Biochemist: The target is a cobalamin-binding protein from Chloroflexota.

Target sequence: MIPTEIAQKLGSALTQGDKDAAVAATQEALAQGIAPVALVQEVIVPALTEVGRRFEDLDIFLPELMAAGEAGNACTDLIEQAILKSGSQMQAEGTVVIGTVKGDIHDIGKNIVASLLKAQGFKVIDLGKDVPAARFLEAAETSHADIIAASALMSITRAGARDVAILLHDRGVRNQFLYIVGGGSITQEYADEIAADGFSETGSGAVELAKSLMAKKRGA

Starting minibinder: NNLRRRLNALFAIFLKLLERYQSVSERKRDDDDDDDEDELDRLGKAVQNFFKIFSLAKRIYRAQQ

Predicted complex (target, then binder):
């Protein structure tokens, strides 16, 4: 529970977009031993939510919203450092390596999925388009990814999704990663044939699939 | 509960800023208006700032479930 004086000082600084005052109040709170996660949940999020409401109601405009966001970001930088020093762990929803397969240059759907995954708390390593299977694996190993997501829009390029699965098997690492596939050329039948862990036709479906697979991985 | 509702509201702010960023970016062409470039930079920073705040808040919420 945060002392009322500190909560009001930080909350007011955030809603006024006063970056220096917000940083000073955050530093004071941390120096007093106030829990970093409580500052986020009980002060920062509510204050920025209120700023957002005022923006929607036309009580403030874009410059005020931007200033509040800048002040909030500066505070969250300090809070993340305090969390790291305390040894507390926070987990992302998961880490996803995503790309459009080799030979395929269609990336609009993949970009939407990547944005939605980031917004839901996933760390996303976006490889872009025309991505060889080896690049999917290299990035997944380097980032310690939970999920590899491959997109293929054309029937002529969907073999690239199979190539990723084959490479993972040949390197003996298939069971280290959840593998999901999507795009206009991918069907549930094809996903089953290549032994993917999941298939999605839509961007929102891909996010729900990723969340479901991570929940099973952690709760099993 | 209030925490989940506030997280959703914070995400909505991010989406609004992203939509404005994309709209400004589409207006940006081979014109000579340096003001559009400065606006795009500030708006992009705002998008990043709200995304980072939301991302931290969501991770904390998840850790407590």
């Amino acid at each position: 529970m945060i002392p009322t004086e500190i909560a009001q000082k930080l909350g007011s600084a955030l809603t006024q977009g006063d970056k220096d005052a917000a940083v000073a109040a955050t530093q004071e709170a941390l120096a007093q031993g106030i829990a970093p996660v409580a500052l986020v949940q009980e002060v920062i999020v509510p204050a920025l939510t209120e700023v957002g409401r005022r923006f929607e109601d036309l009580d403030i405009f874009l410059p005020e919203l931007m200033a509040a966001g800048e002040a909030g970001n500066a505070c969250t930088d300090l809070i993340e450092q305090a969390i790291l020093k305390s040894g507390s762990q926070m987990q992302a929803e998961g880490t996803v390596v995503i790309g459009t397969v080799k030979g395929d240059i269609h990336d609009i759907g993949k970009n939407i999925v990547a944005s939605l995954l980031k917004a839901q708390g996933f760390k996303v390593i976006d490889l872009g388009k025309d991505v060889p299977a080896a690049r999917f694996l290299e990035a997944a190993e380097t980032s310690h990814a939970d999920i590899i997501a491959a997109s293929a829009l054309m029937s002529i390029t969907r073999a690239g999704a199979r190539d990723v699965a084959i490479l993972l098997h040949d390197r003996g690492v298939r069971n280290q990663f959840l593998y999901i596939v999507g795009g206009g050329s991918i069907t549930q039948e094809y996903a089953d044939e290549i032994a993917a862990d999941g298939f999605s036709e839509t961007g929102s479906g891909a996010v729900e699939l990723a969340k479901s697979l991570m929940a099973k991985k952690r709760g099993a | 509960n209030n925490l989940r509702r506030r997280l959703n509201a914070l995400f909505a702010i991010f989406l609004k800023l992203l939509e404005r960023y994309q709209s400004v970016s589409e207006r940006k062409r081979d014109d000579d208006d340096d003001d559009d470039e400065d606006e795009l930079d500030r708006l992009g920073k705002a998008v990043q700032n709200f995304f980072k705040i939301f991302s931290l808040a969501k991770r904390i919420y998840r850790a407590q479930q």

Structural biologist: All structures and effects here come from comparing computed models of the complex, not from measurements.

Biochemist: With the starting binder as the reference, what does F54S+A57Y do?

Structural biologist: Computed binding goes down sharply. Binder Phe54 rests on target Ala119 and binder Ala57 grazes target Val40 and Val45, but the mutant cannot be placed reliably. Either losing one ring or crowding in another could be responsible.

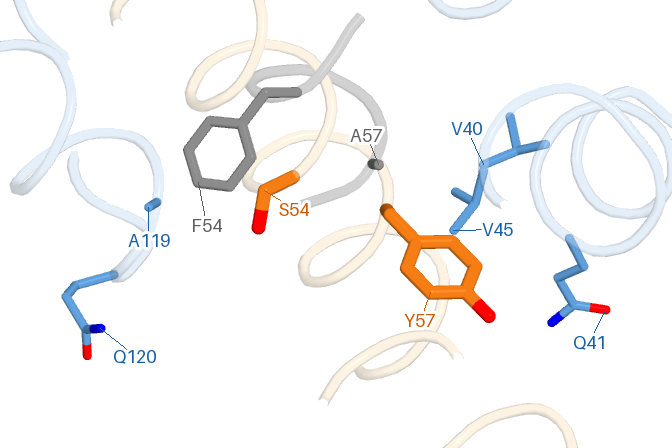
F54S+A57Y near target Val40, Val45 and Ala119, with old side chains gray, new ones orange and target residues blue. These views use one predicted model apiece and draw its polar contacts as dashes; a bond that most other predictions lack is treated as absent in the text.

Biochemist: What about L17M+R62E?

Structural biologist: Predicted affinity is about the same, so the reference stays. Methionine, also nonpolar, keeps leucine's contact with target Leu65. Reversing the charge at binder position 62 removes a salt bridge to target Glu93, which suggests that bridge is dispensable.

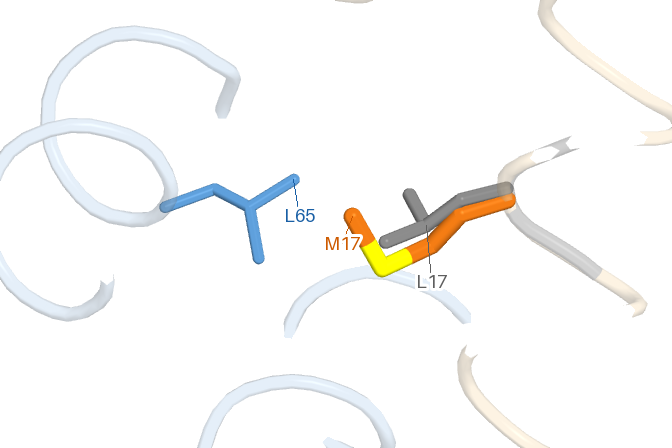
L17M beside target Leu65.

Biochemist: And A57R+R59Y?

Structural biologist: This mutant is far less likely to bind, by the model. It replaces binder Arg59, which pairs with target Glu80, and puts a long, charged side chain where alanine borders target valines. No credible complex emerges to separate those effects.

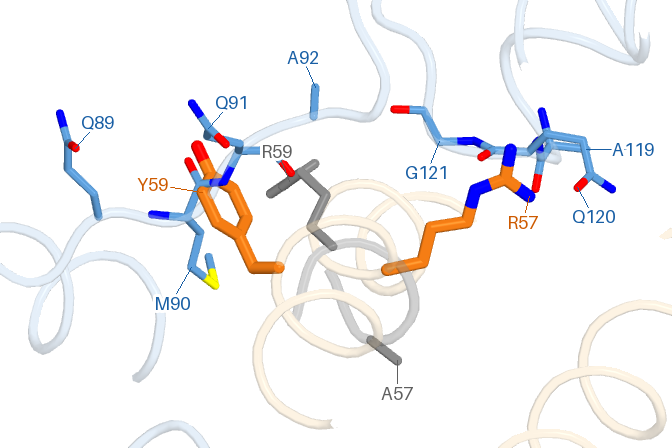
A57R+R59Y overlaid on the reference complex, near target Met90, Ala119 and Gln120.

Biochemist: How does N49S+K58V fare?

Structural biologist: Predicted affinity is much lower. Serine still touches target Gly69 and Asn73 but lacks asparagine's hydrogen bond to the latter, perhaps because it is shorter. Binder position 58 also loses a faint contact with target Gln120, so the blame is uncertain.

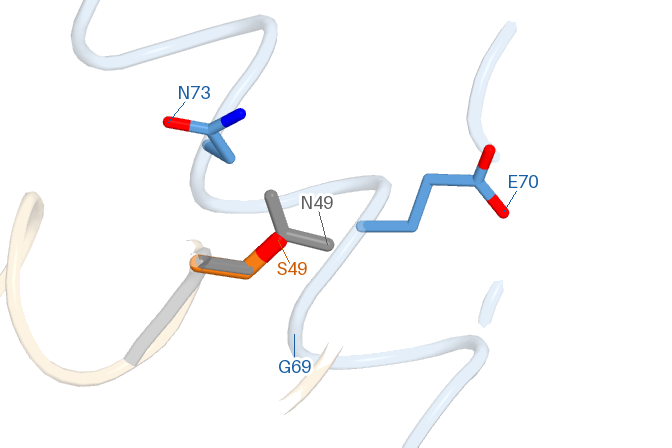
N49S beside target Gly69, Glu70 and Asn73.

Biochemist: What happens with F50L+F54M?

Structural biologist: The pair is predicted to be very harmful. Binder Phe50 covers target Leu65 and Gly69, and binder Phe54 meets target Ala119. The mutant has no dependable placement; possibly nonaromatic side chains cover these shallow surfaces poorly.

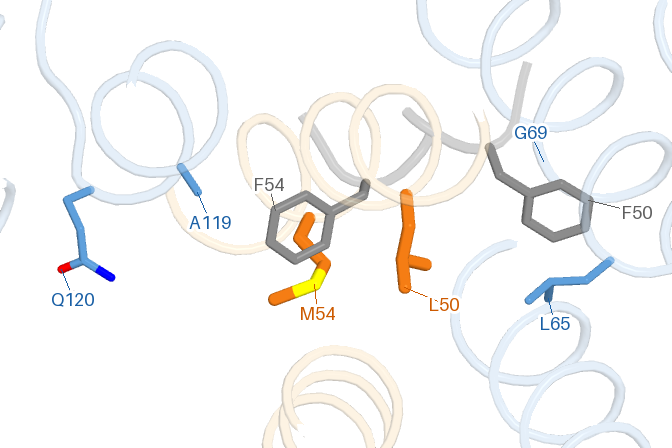
F50L+F54M with target Leu65, Gly69 and Ala119.

Biochemist: And L43Y+L56V?

Structural biologist: Computed binding falls steeply, with no clear docking arrangement. Binder Leu43 lies against target Leu62 and Met66, and binder Leu56 against target Val40, Thr76 and Glu80. Tyrosine may be too bulky, or valine too short.

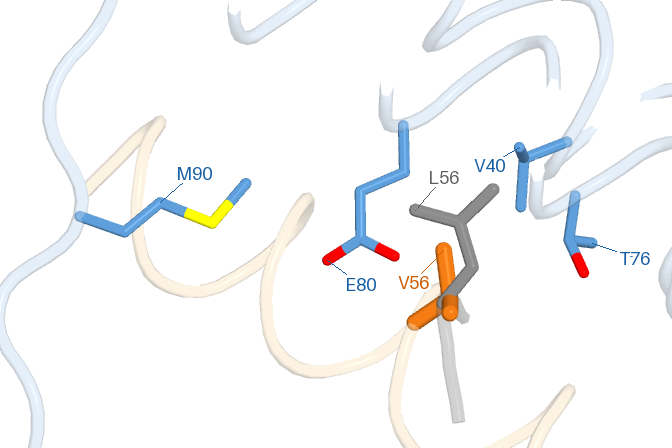
L56V among target Val40, Thr76 and Glu80.

Biochemist: What does L10F+F51Y do?

Structural biologist: It is predicted to be harmless but no real gain, so it is not kept. Both positions go from marginal to fuller contact: phenylalanine with target Val45, Leu48 and Thr49, tyrosine with target Ser115, Leu116 and Ala119. The contacts don't explain the flat result.

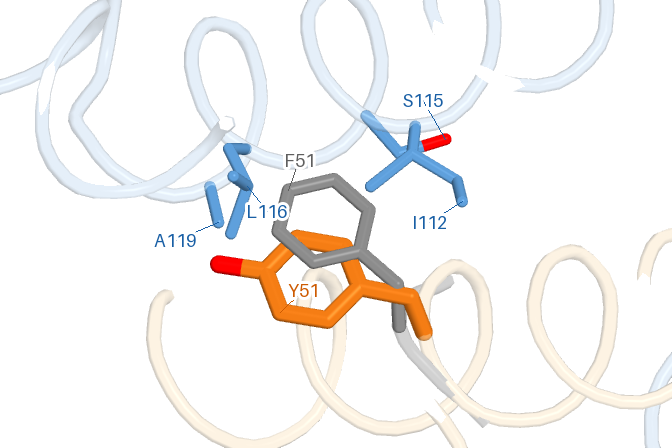
F51Y near target Ser115, Leu116 and Ala119.

Biochemist: How about L43F+R59Y?

Structural biologist: Predicted affinity is far lower, and the binder's position becomes uncertain. A ring again replaces the leucine beside target Leu62 and Met66, and target Glu80 again loses its arginine partner. Neither change is tested alone.

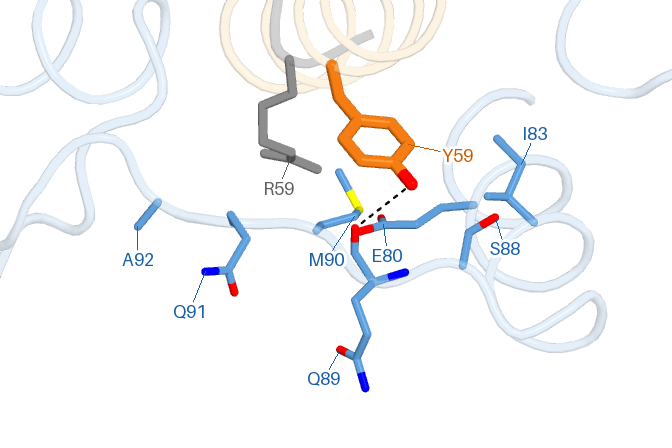
R59Y near target Glu80, Ile83 and Met90.

Biochemist: And R6M+R59L?

Structural biologist: Computed binding goes up, and this mutant becomes the reference. Binder Met6 keeps the contact with target Pro46 and the backbone hydrogen bond to target Thr49, and now also nestles against that threonine. Binder Leu59 trades the salt bridge with target Glu80 for contact with target Met90. Added nonpolar packing at either site may explain the gain.

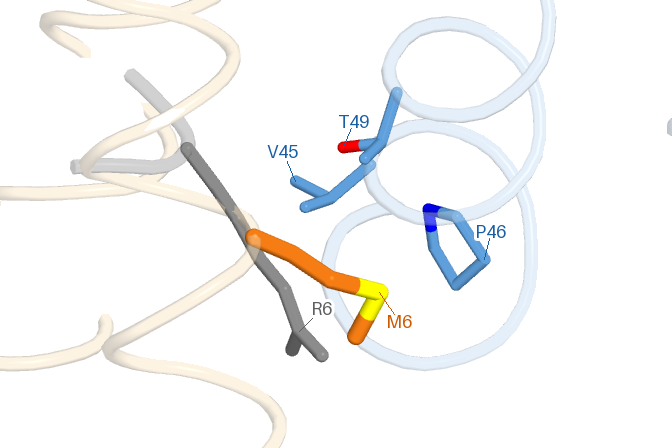
R6M beside target Val45, Pro46 and Thr49.

Biochemist: What comes of L17F+L43I?

Structural biologist: The model makes binding much less likely and finds no convincing fit. In the reference, binder Leu17 meets target Leu65, while binder Leu43 only skims target Leu62 and Met66. Both replacements are hydrophobic, so shape may matter here.

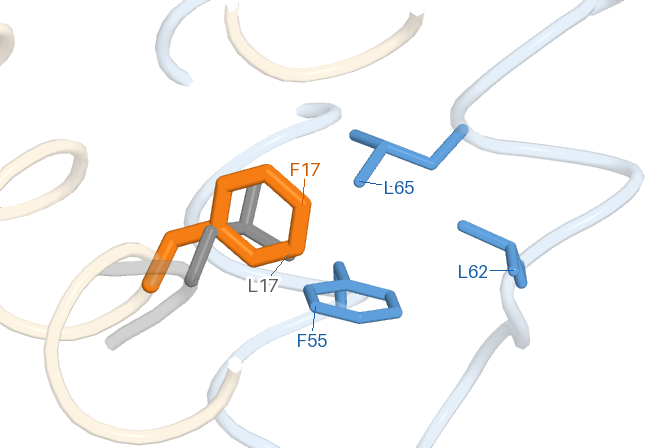
L17F near target Phe55, Leu62 and Leu65.

Biochemist: And R29W+E37R?

Structural biologist: Computed binding is essentially unchanged, and the reference stands. Neither new side chain holds a target contact, and the old ones have little to lose. Binder Lys16 stops packing against target Glu56 at no evident cost.

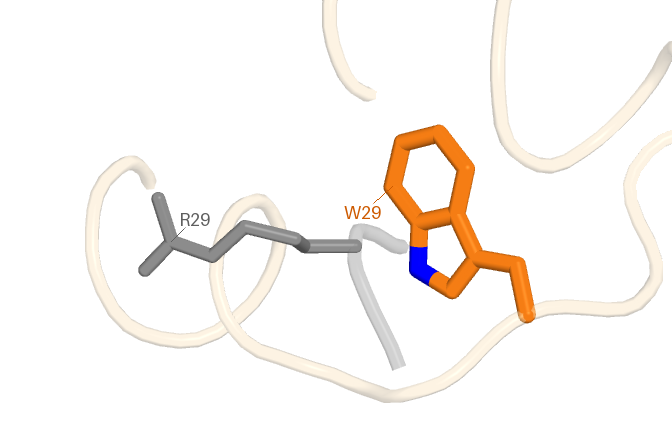
R29W, with no target residue close enough to draw.

Biochemist: What about M6A+F50V?

Structural biologist: Predicted affinity drops greatly, leaving no trustworthy complex. Both side chains shrink, probably uncovering target Pro46 and Thr49 at one site and target Leu65 and Gly69 at the other. Both mutants lacking binder Phe50 fare badly, though each carries another mutation.

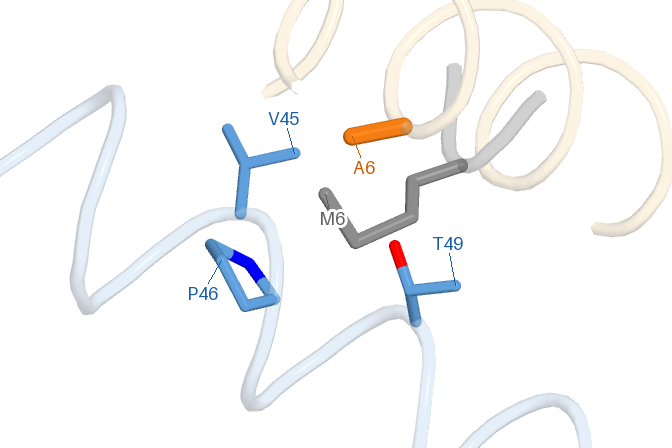
M6A beside target Val45, Pro46 and Thr49.

Biochemist: How does L17V+Y21K do?

Structural biologist: It is predicted to be severely harmful. Binder Leu17 and Tyr21 lean on target Leu65 and Ile108, respectively. A shorter valine or a charged lysine may suit those greasy partners poorly, but the mutant's geometry is unresolved.

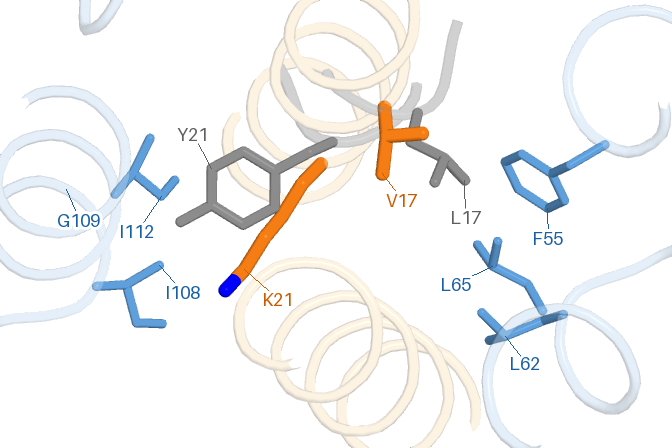
L17V+Y21K near target Leu65, Ile108 and Ile112.

Biochemist: And L10I+F51M?

Structural biologist: Predicted affinity is higher, so both mutations join the reference. Isoleucine adds target Val45 to leucine's contact with target Leu48. Binder Phe51 touches target Ser115, Leu116 and Ala119 in the outgoing reference, whereas flexible methionine reaches target Ile112 and Ser115. Either may improve the hydrophobic fit.

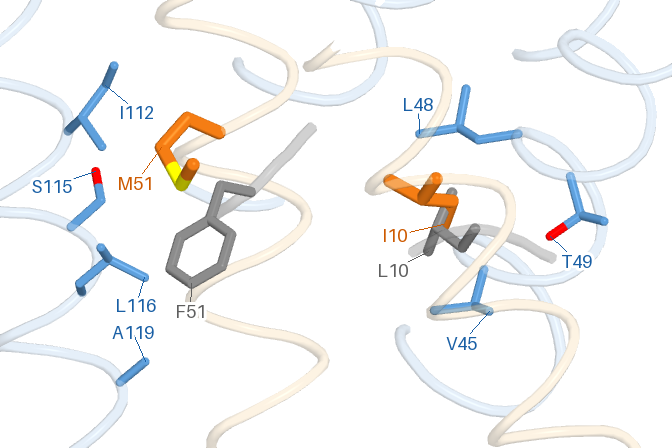
L10I+F51M with target Val45, Leu48, Ile112 and Ser115.

Biochemist: What does A46D+M51Q do?

Structural biologist: Computed binding goes down a long way, and no reliable arrangement remains. Binder Ala46 sits against target Met66, and binder Met51 against target Ile112 and Ser115. Burying a charge or a polar amide on these largely nonpolar surfaces is probably costly.

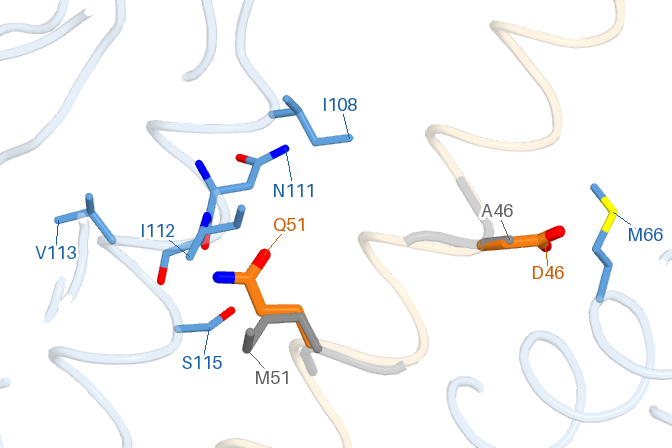
A46D+M51Q overlaid on the reference complex, near target Met66, Ile112 and Ser115.

Biochemist: How about L3A+L7E?

Structural biologist: This mutant is less likely to bind, by the model. Alanine gives up leucine's contacts with target Gln41 and Val45, and glutamate only brushes that valine. Binder Met6 also loses its backbone hydrogen bond to target Thr49. New contacts elsewhere apparently fail to offset this loosening.

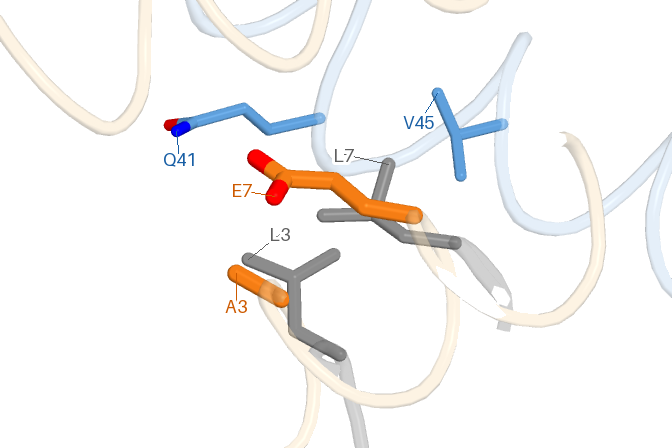
L3A+L7E beside target Gln41 and Val45.

Biochemist: And M51I+F54W?

Structural biologist: The pair is predicted to be helpful and is carried forward. Binder Phe54 has no stable contact in the outgoing reference, whereas the larger tryptophan reaches target Leu116 and Ala119. Isoleucine keeps target Ser115 but lets go of target Ile112. Binder Gln48 and Ser55 gain hydrogen bonds to target Asn111 and the backbone of target Ser115, respectively. Together, the mutations may seat the helix better.

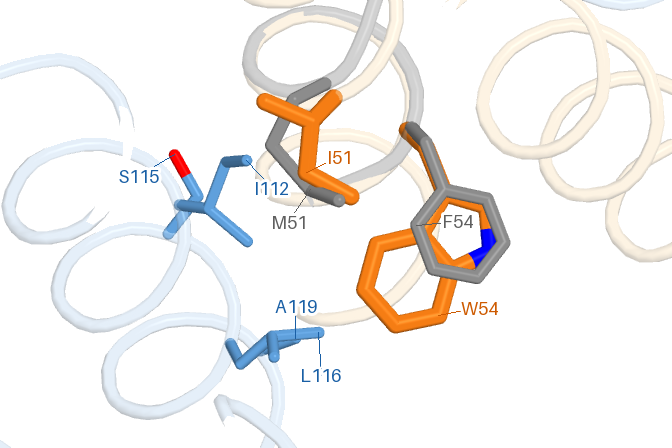
M51I+F54W with target Ile112, Ser115, Leu116 and Ala119.

Biochemist: Which design is best overall?

Structural biologist: The one carrying R6M+L10I+F51I+F54W+R59L, whose predicted affinity is far higher than the starting binder's.

Its sequence: NNLRRMLNAIFAIFLKLLERYQSVSERKRDDDDDDDEDELDRLGKAVQNFIKIWSLAKLIYRAQQ

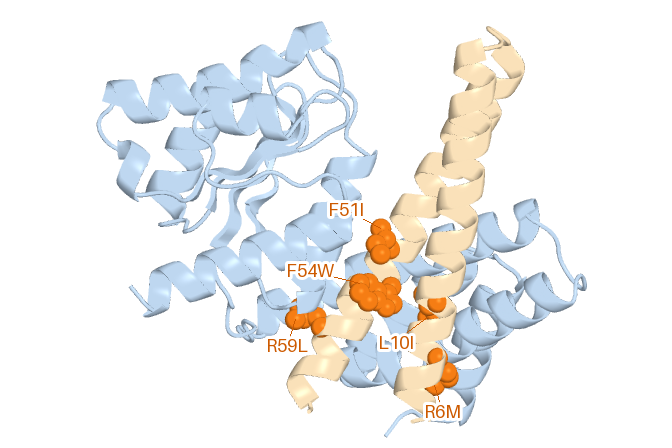
The final complex, with the target pale blue, the binder pale orange and side chains that differ from the start as orange spheres.

Biochemist: So what does this target want from a binder?

Structural biologist: The predictions favor two helices with closely fitted hydrophobic faces, though paired mutations leave individual roles inferred. On the first, binder Leu3, Met6, Leu7 and Ile10 cover the target from Gln41 to Thr49, while binder Leu17 and Tyr21 meet target Leu65 and Ile108.

On the second, they favor binder Leu43 and a small Ala46 by target Met66, aromatic binder Phe50 over target Leu65 and Gly69, and binder Asn49 hydrogen bonding to target Asn73. Further along, they favor a nonpolar binder residue 51 by target Ser115, binder Trp54 on target Leu116 and Ala119, and binder Leu56 and Leu59 by target Thr76 and Met90. Salt bridges to target Glu80 and Glu93 appear optional.

They disfavor mutants that trim the binder's hydrophobic anchors, put charges at its positions 7, 21, 46 or 57, or introduce rings at 17, 43, 57 or 59.